# Designing a minibinder for a bacterial Lrp/AsnC domain

A lone tryptophan sits on the C-terminal helix of the target, a bacterial Lrp/AsnC ligand binding domain-containing protein. The starting design, an 83-residue minibinder, surrounds it with hydrophobic side chains from helices 1, 3 and 4. The binder's strand 1 pairs with a target strand, while its helix 2 covers a neighbouring patch.

Target sequence: MITAIVTLSCEVGKVHTVAEELVACPGIAEVYSISGEFDIMAMVRVKEYDDLATTVTEGIAAIDGITSTRTNMAFRCYCKQNMERVWGEFIGDGE

Starting binder sequence: SPSDEFRELFGMTPEQAAEFARENGANFLFDFSPEVFDRHARIFRRLARDLGVSVTIDPKTNIITLNAEFMIKIAQRIIAADQ

Here is the predicted structure of the unmutated complex.
């Protein structure tokens, strides 16, 4: 399961329209109107990369009225060995 | 292999992660348990220095954030290592 958090800014008056289009997108699990720097927060939950690319790279990008986006991929890392082994191999001297 | 382990962690290949980072400017956030945070923070600081990129390490939340540039460069290194 791949999780992405996409926050969006919209053109004036377009927040409701963009939110409704986001709700209709496959792969978007939740849509919130928010206050502050961004107008909308969309939670993306998909099983594999092809669905992630379809939803975010193609789907969200195609919606009219979006002025900016920020995409954060979210991972939980509780397994001690997996992360250290993966990343430690690519430190130049293995220290 | 390093690419196989990467795929297990991210649900995507290094090639796919680099592509997504390039196309979306994506950040990659890792929420570590307290037990492993300090070791990973040291690893990621060294990687960032070696790659010539920045990394964000937040000890209040135990979250380490890799920006798009970091992900693109490390993915290229992993791909090269598999060759």
């Amino acid at each position: 399961m791949i999780t992405a958090i996409v926050t969006l800014s919209c053109e004036v008056g377009k927040v409701h329209t963009v939110a409704e289009e986001l709700v209709a997108c496959p792969g978007i699990a939740e849509v919130y109107s928010i206050s502050g720097e961004f107008d909308i927060m969309a939670m993306v939950r998909v099983k594999e990369y092809d669905d992630l690319a379809t939803t975010v790279t193609e789907g969200i990008a195609a919606i009219d009225g979006i002025t900016s986006t920020r995409t954060n991929m979210a991972f939980r890392c509780y397994c001690k060995q997996n992360m250290e082994r993966v990343w430690g191999e690519f430190i130049g001297d293995g220290e | 292999s390093p690419s196989d382990e990467f795929r297990e962690l991210f649900g995507m290949t290094p090639e796919q992660a680099a592509e997504f980072a390039r196309e979306n400017g994506a950040n990659f956030l890792f929420d570590f348990s307290p037990e492993v945070f300090d070791r990973h923070a040291r690893i990621f600081r060294r990687l960032a220095r070696d790659l010539g990129v920045s990394v964000t390490i937040d000890p209040k939340t135990n979250i380490i954030t890799l920006n798009a540039e970091f992900m693109i460069k490390i993915a290229q290194r992993i791909i090269a290592a598999d060759q």

All structures and binding outcomes here are computed predictions, with no experiment behind them. Each candidate applies its edits to the best binder so far, called the running best, and is compared with it.

## Helices 1 and 2 and the approach to the strand

Candidate 1. Binder E5 lies against target R85 and V86, forming a salt bridge with R85, and binder E23 rests on target T57. What is the expected effect of E5K with E23T?

Result: The pair is expected to diminish binding, so the starting design remains the running best. K5 touches only V86, T23 hardly reaches T57, and binder E19 loses its hydrogen bond to target Y49. Both the charge reversal and the shorter side chain could contribute.

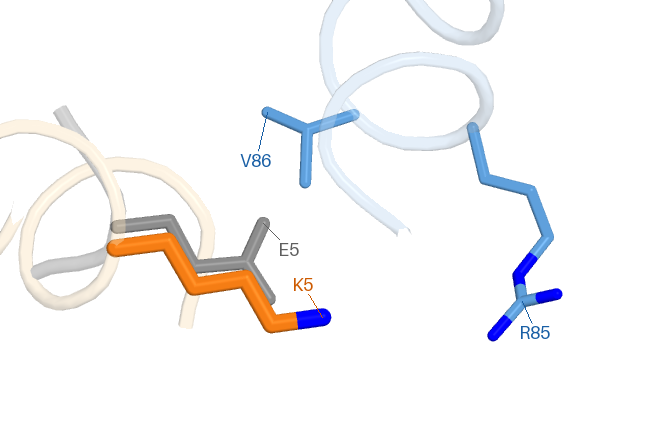
E5K is shown near target R85 and V86, with the old side chain gray, the new one orange and target residues blue. Here and below, any dashes link polar atoms that lie close in one sampled model; some don't hold up in repeat predictions, and the text doesn't count them.

Candidate 2. Binder L29, in strand 1, touches target N72 and makes backbone hydrogen bonds with M73 and F75. Binder I78, in helix 4, meets target F90. Do L29I and I78V together compromise binding?

Result: Yes, predicted binding is severely compromised, and both edits are dropped. The binder cannot be placed reliably, so its new contacts are unknown. Branching near the strand backbone and reduced coverage of F90 are possible causes.

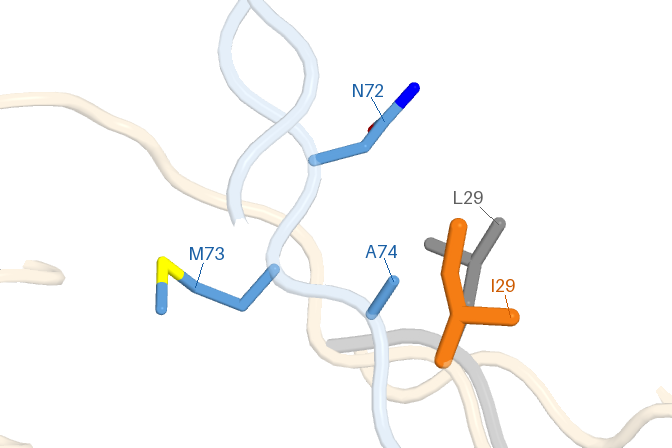
L29I is shown with target N72, M73 and A74.

Candidate 3. Binder E19, in helix 2, hydrogen-bonds to target Y49. What would you expect from E19W?

Result: Expect weaker binding, probably, and the edit is set aside. No dependable bound arrangement emerges. Tryptophan cannot accept a hydrogen bond as glutamate does, which may explain the loss.

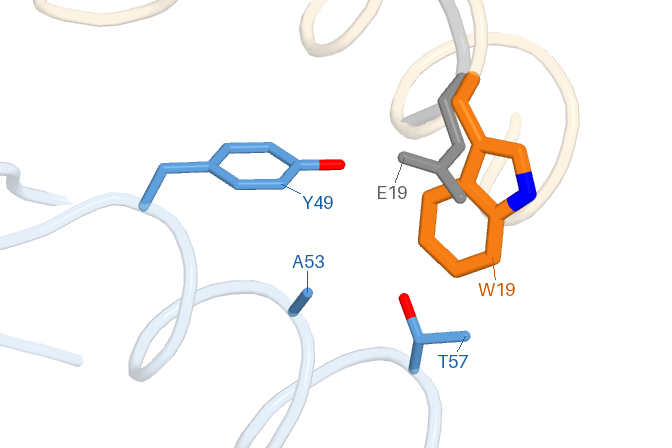
E19W is shown with target Y49, A53 and T57.

Candidate 4. Binder P2, at the start of helix 1, leans on target F90. How is P2D expected to affect binding?

Result: It is expected to diminish binding, so proline stays. D2 still touches F90 but brings a negative charge close to target E89, and repulsion is a likely cost. Other contacts shift too: binder F30 and L66 gain target W87, while F30 loses target C77 and binder R77 stops packing against F90.

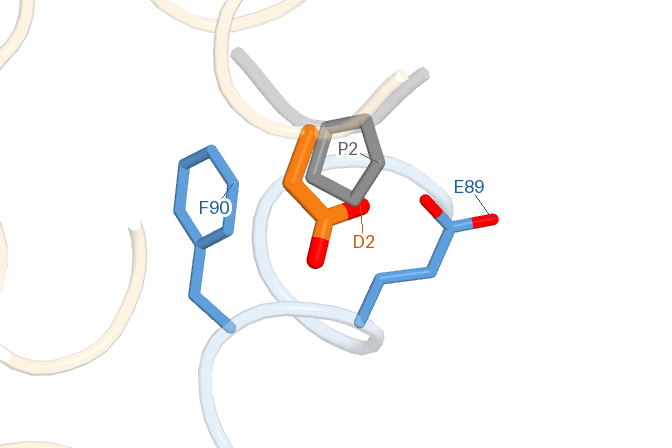
P2D is shown with target E89 and F90.

Candidate 5. Binder Q16, in helix 2, lies against target Y49 and hydrogen-bonds to it through the backbone. Does Q16W compromise binding?

Result: Yes, the predicted loss is large, and the edit is rejected. The modelled complex is too uncertain to read contacts from. A bulky indole may not fit where helix 2 approaches Y49 so closely.

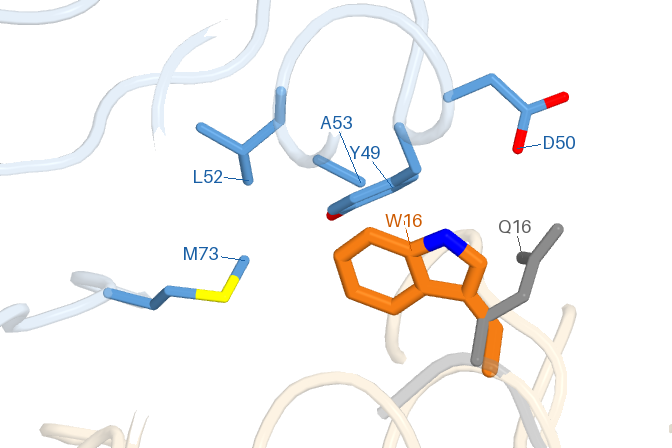
Q16W is shown with target Y49, D50, L52, A53 and M73.

Candidate 6. Binder P2 touches target F90, while binder S54 sits in a loop with no lasting target contact. What would you expect from P2R with S54E?

Result: Expect stronger binding, probably, and both edits enter the running best. R2 lies against target E89, forms a salt bridge with it and hydrogen-bonds to the backbone of target R85. E54 finds no steady partner. Charge complementarity near E89 would explain both this result and that of P2D, although P2R is not tested alone.

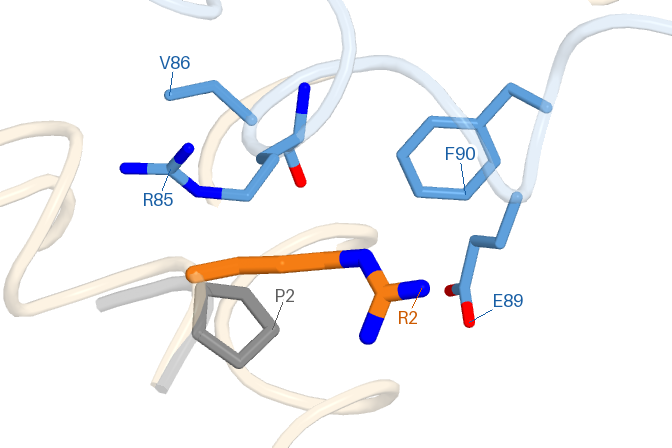
P2R is shown with target R85, V86, E89 and F90.

Candidate 7. Binder A26, in the loop leading into strand 1, sits against target T71. What is the expected effect of A26I?

Result: It is expected to diminish binding greatly, so alanine stays. The binder has no trustworthy placement on the target. A larger, branched side chain plausibly crowds the point where the strands begin to pair.

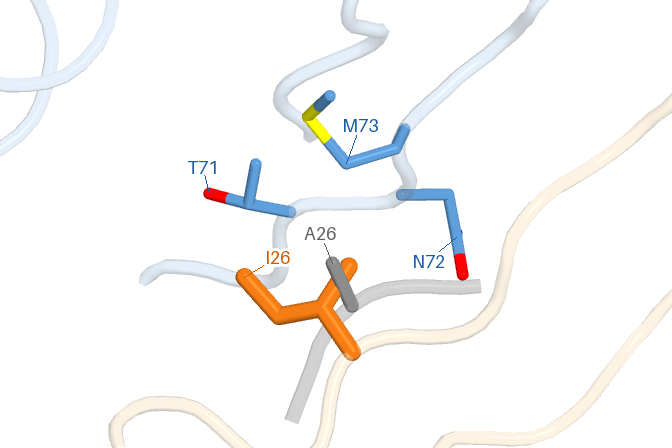
A26I is shown with target T71, N72 and M73.

## The paired strand and its surrounding helices

Candidate 8. Binder D31, in strand 1, makes backbone hydrogen bonds with target F75 and C77. Does D31L compromise binding?

Result: Yes, binding is predicted to weaken, and the edit is dropped. L31 keeps those bonds, but binder S33 loses its backbone bond to C77, and binder F6 loses contact with target W87. Leucine may be a poor neighbour for the positively charged target R76, which forms a salt bridge with D31 in the starting design.

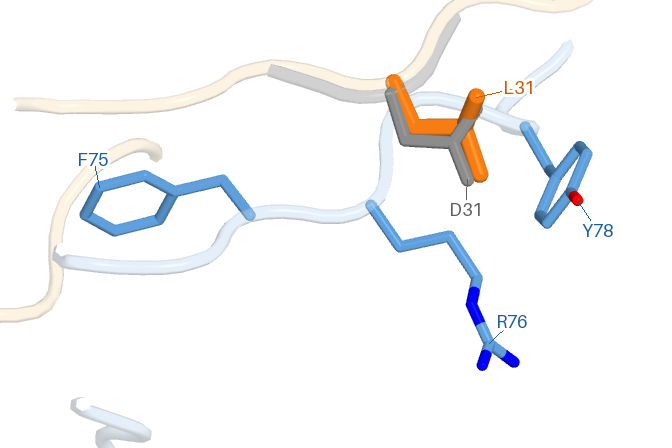
D31L is shown with target F75, R76 and Y78.

Candidate 9. Binder D31 still pairs through its backbone with target F75 and C77. What would you expect from D31E?

Result: Expect stronger binding, most likely, and D31E joins the running best. E31 keeps the pairing and adds no steady contact, so the contacts do not explain the gain. Binder S33 again loses its bond to C77, making that loss a poor explanation for D31L. Perhaps the region near target R76 favors a negative charge with longer reach.

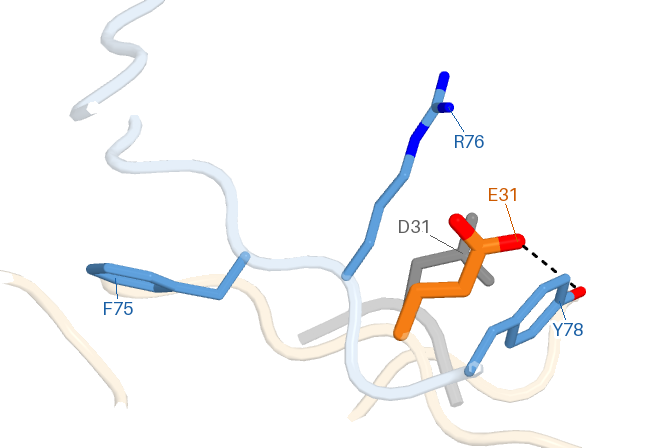
D31E is shown with target F75, R76 and Y78.

Candidate 10. Binder D50, in helix 3, only grazes target I91. How is D50E expected to affect binding?

Result: It is expected to have essentially no effect and is not kept. E50 brushes target F90 and I91. The position is probably too peripheral for the added length to matter.

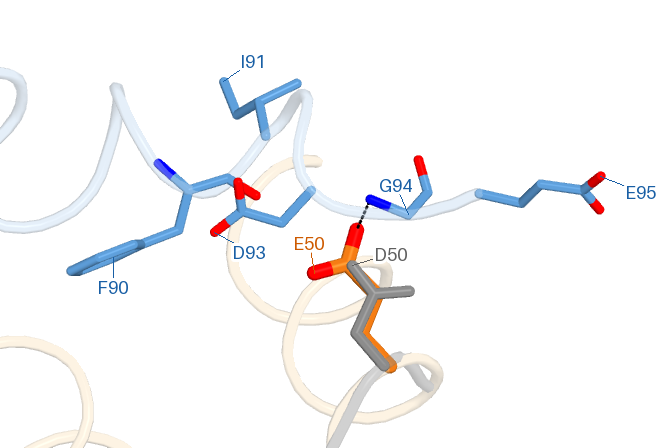
D50E is shown with target F90, I91, D93, G94 and E95.

Candidate 11. Binder L29 touches target N72 and pairs with the backbone of M73 and F75. Does L29I alone compromise binding?

Result: Yes, predicted binding is weaker, so leucine stays. I29 has the same partners, so the contacts offer no explanation, though branching at the beta carbon may fit less comfortably. The loss is smaller than in candidate 2, which suggests that I78V adds harm there, but the running best has changed in between.

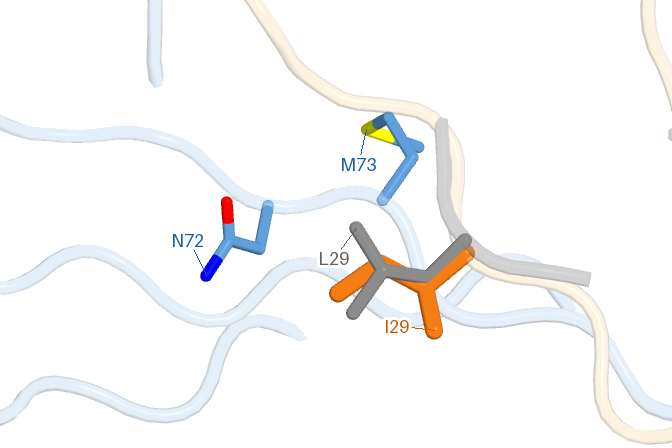
L29I is shown with target N72 and M73.

Candidate 12. Binder L9, in helix 1, rests on target M83, and binder E19 hydrogen-bonds to target Y49. What would you expect from L9Y with E19W?

Result: Expect much weaker binding, probably, and neither edit is kept. Y9 touches target C77 and M83 and hydrogen-bonds to the backbone of R76 and C77, while binder H40 gains contact with target E84. W19 loses the hydrogen bond and scarcely meets Y49. E19W is already unfavorable alone, and tyrosine may add crowding despite its new contacts, but its share is not isolated.

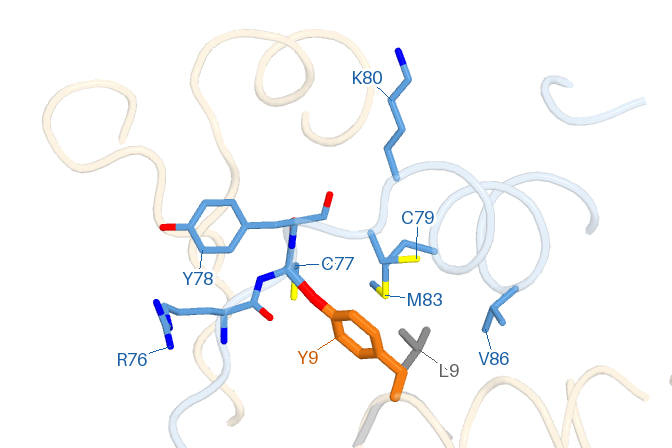
L9Y is shown with target R76, C77, M83 and their neighbours.

Candidate 13. Binder L29 lies against target N72, its backbone bonded to M73 and F75. What is the expected effect of L29M?

Result: No appreciable effect is expected, so leucine remains. M29 preserves those contacts, and binder R2 regains a hydrogen bond to the backbone of target R85, a bond that comes and goes between models. Methionine, like leucine, is unbranched at the beta carbon, which may be why it fares better than isoleucine.

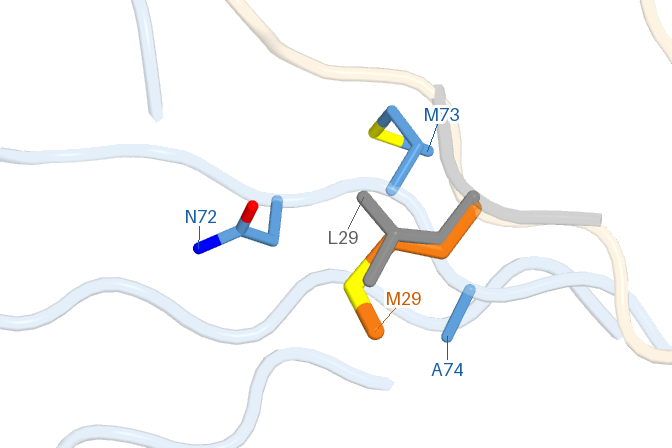
L29M is shown with target N72, M73 and A74.

Candidate 14. Binder F32, at the end of strand 1, contacts target C77 and M83. Does F32M compromise binding?

Result: No, predicted binding is intact, though without a gain the edit is not adopted. M32 keeps C77 and gives up M83. A flexible hydrophobic side chain appears sufficient here.

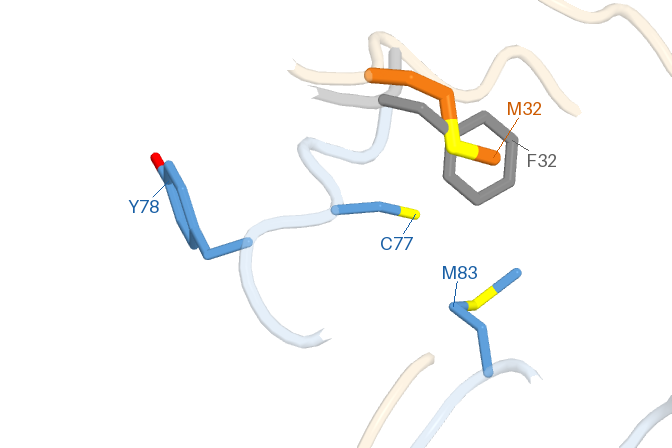
F32M is shown with target C77, Y78 and M83.

## The target's C-terminal helix and the adjoining strand

Candidate 15. In helix 1, binder E5 lies against target R85 and forms a salt bridge with it, while binder R7 has no regular target partner. What would you expect from E5L with R7K?

Result: Expect roughly unchanged binding, so the running best stands. L5 rests against target N82, R85 and V86, K7 stays unengaged, and binder F30 gains target W87. The added packing may offset the lost salt bridge, a compensation that lysine does not provide in candidate 1.

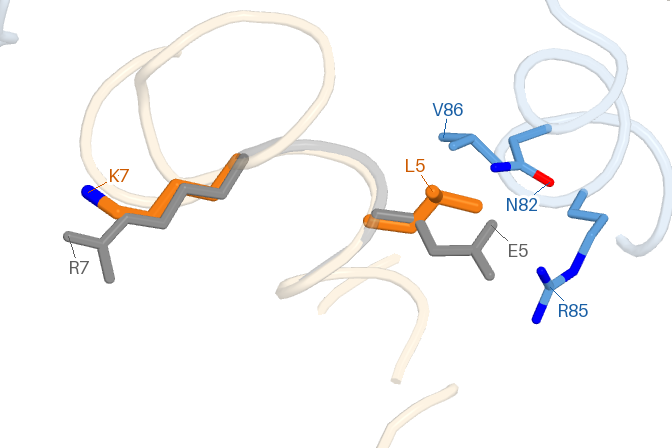
E5L and R7K are shown with target N82, R85 and V86.

Candidate 16. Binder R39, in helix 3, forms a salt bridge with target E84. How is R39S expected to affect binding?

Result: It is expected to make little difference and is not kept. S39 hydrogen-bonds to E84, and binder H40 gains contact with that same residue, while binder E5 loses its packing against target R85. A neutral polar partner seems adequate for E84.

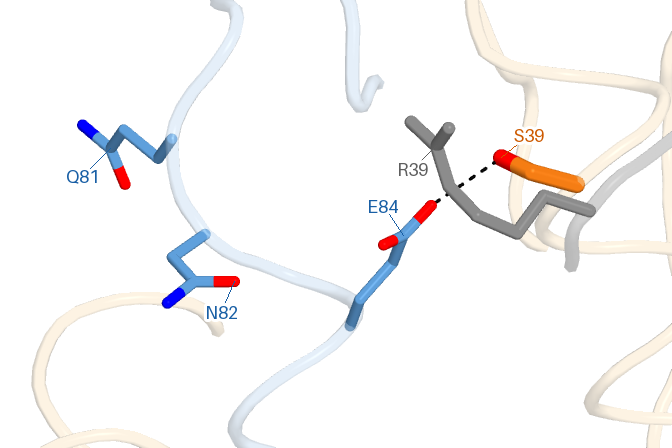
R39S is shown with target Q81, N82 and E84.

Candidate 17. Binder V36, in the loop after strand 1, touches target K80 in the starting design but has no consistent contact in the running best. Does V36I compromise binding?

Result: It does not; it is predicted to strengthen binding, and V36I joins the running best. I36 reaches K80, and binder S33 recovers its backbone bond to target C77. The extra carbon probably fills a small gap beside the lysine and steadies the end of the strand pairing.

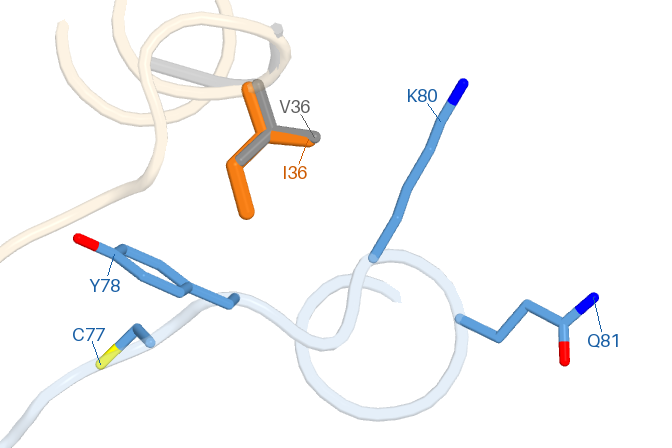
V36I is shown with target C77, Y78, K80 and Q81.

Candidate 18. Binder I43, in helix 3, nestles against target W87, G88 and I91. What would you expect from I43W?

Result: Expect about the same binding, so isoleucine stays. W43 meets the same residues, and binder E31 gains contact with target Y78. The lack of a side chain on G88 may leave room for the ring, but the added bulk brings no evident benefit.

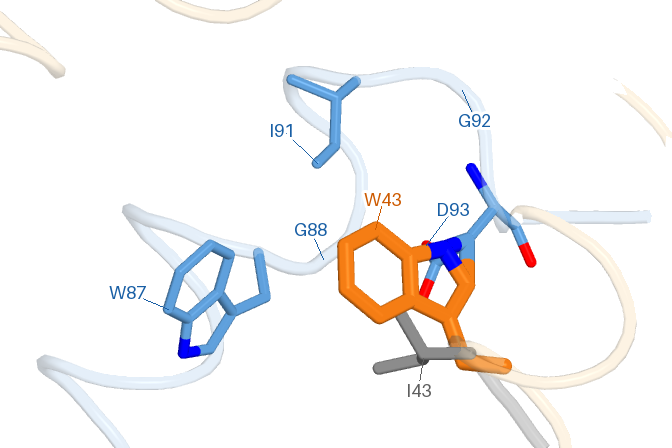
I43W is shown with target W87, G88, I91, G92 and D93.

Candidate 19. Binder F28, in strand 1, lies against target M73 and F75. What is the expected effect of F28W?

Result: It is expected to diminish binding sharply and is rejected. W28 keeps both partners, but the contacts of helix 1 rearrange. Binder F6 trades target W87 for F90, binder L9 trades target N82 for W87, and binder F10 loses target M83. Binder H40 also gains target E84. The larger ring probably overfills its space and disturbs the neighbouring hydrophobic cluster.

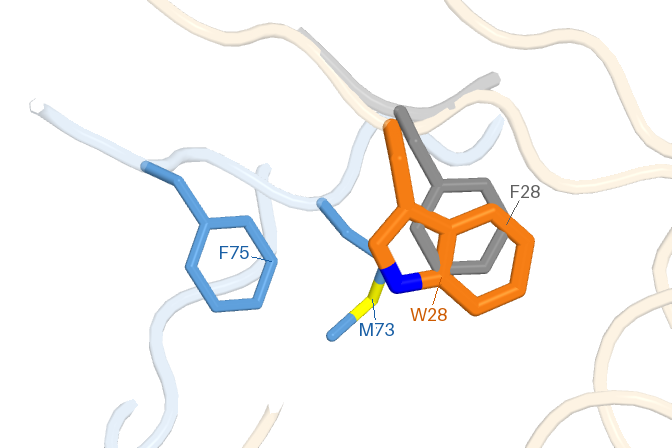
F28W is shown with target M73 and F75.

## The whole interface

The best design overall is candidate 17, which carries P2R, D31E, V36I and S54E. It is predicted to bind far better than the starting design, and its interface is modelled with confidence.

Final binder sequence: SRSDEFRELFGMTPEQAAEFARENGANFLFEFSPEIFDRHARIFRRLARDLGVEVTIDPKTNIITLNAEFMIKIAQRIIAADQ

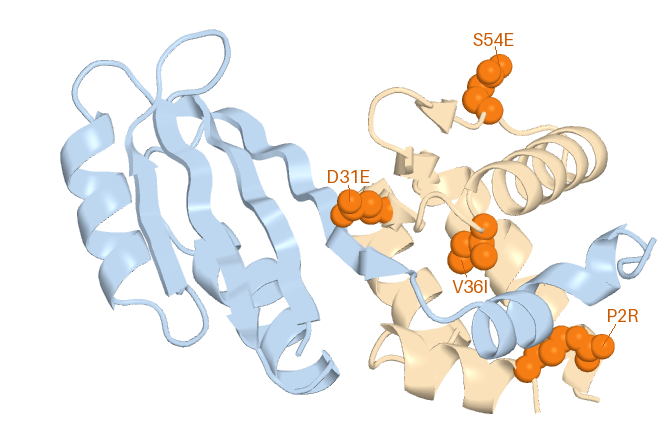
The final complex is shown with the target pale blue, the binder pale orange and the side chains that differ from the start as orange spheres.

In this model, binder E31 forms a salt bridge with target R76 and a hydrogen bond with Y78, supporting the idea that a longer acid suits the site. Binder R2 touches target F90 without the salt bridge to E89, so the charge explanation at that position remains tentative.

The predictions favor a binder that pairs its backbone, from N27 to S33, with the target strand from T71 to C77. Along this stretch of the binder, they favor a small residue at 26, phenylalanine at 28, leucine or methionine at 29, glutamate at 31 and phenylalanine or methionine at 32. Just beyond it, isoleucine at 36 reaches target K80.

Hydrophobic packing carries much of the rest. Binder F6, F10, I43, F44 and I74 enclose target W87, helix 4 covers target F90, and binder F20 spans target Y49, L52, V56, T71 and M73. Most of these positions are never edited, so their importance is inferred from contacts. Beside target Y49, the predictions favor keeping the binder's polar Q16 and E19. Binder positions 39, 43 and 50 appear more tolerant.

On the binder, the predictions argue against isoleucine at 26 or 29, tryptophan at 16, 19 or 28, leucine at 31, and aspartate at 2 near target E89. They favor keeping the strand pairing and aromatic cluster intact, matching nearby charges, and lengthening side chains modestly where a target partner lies just out of reach.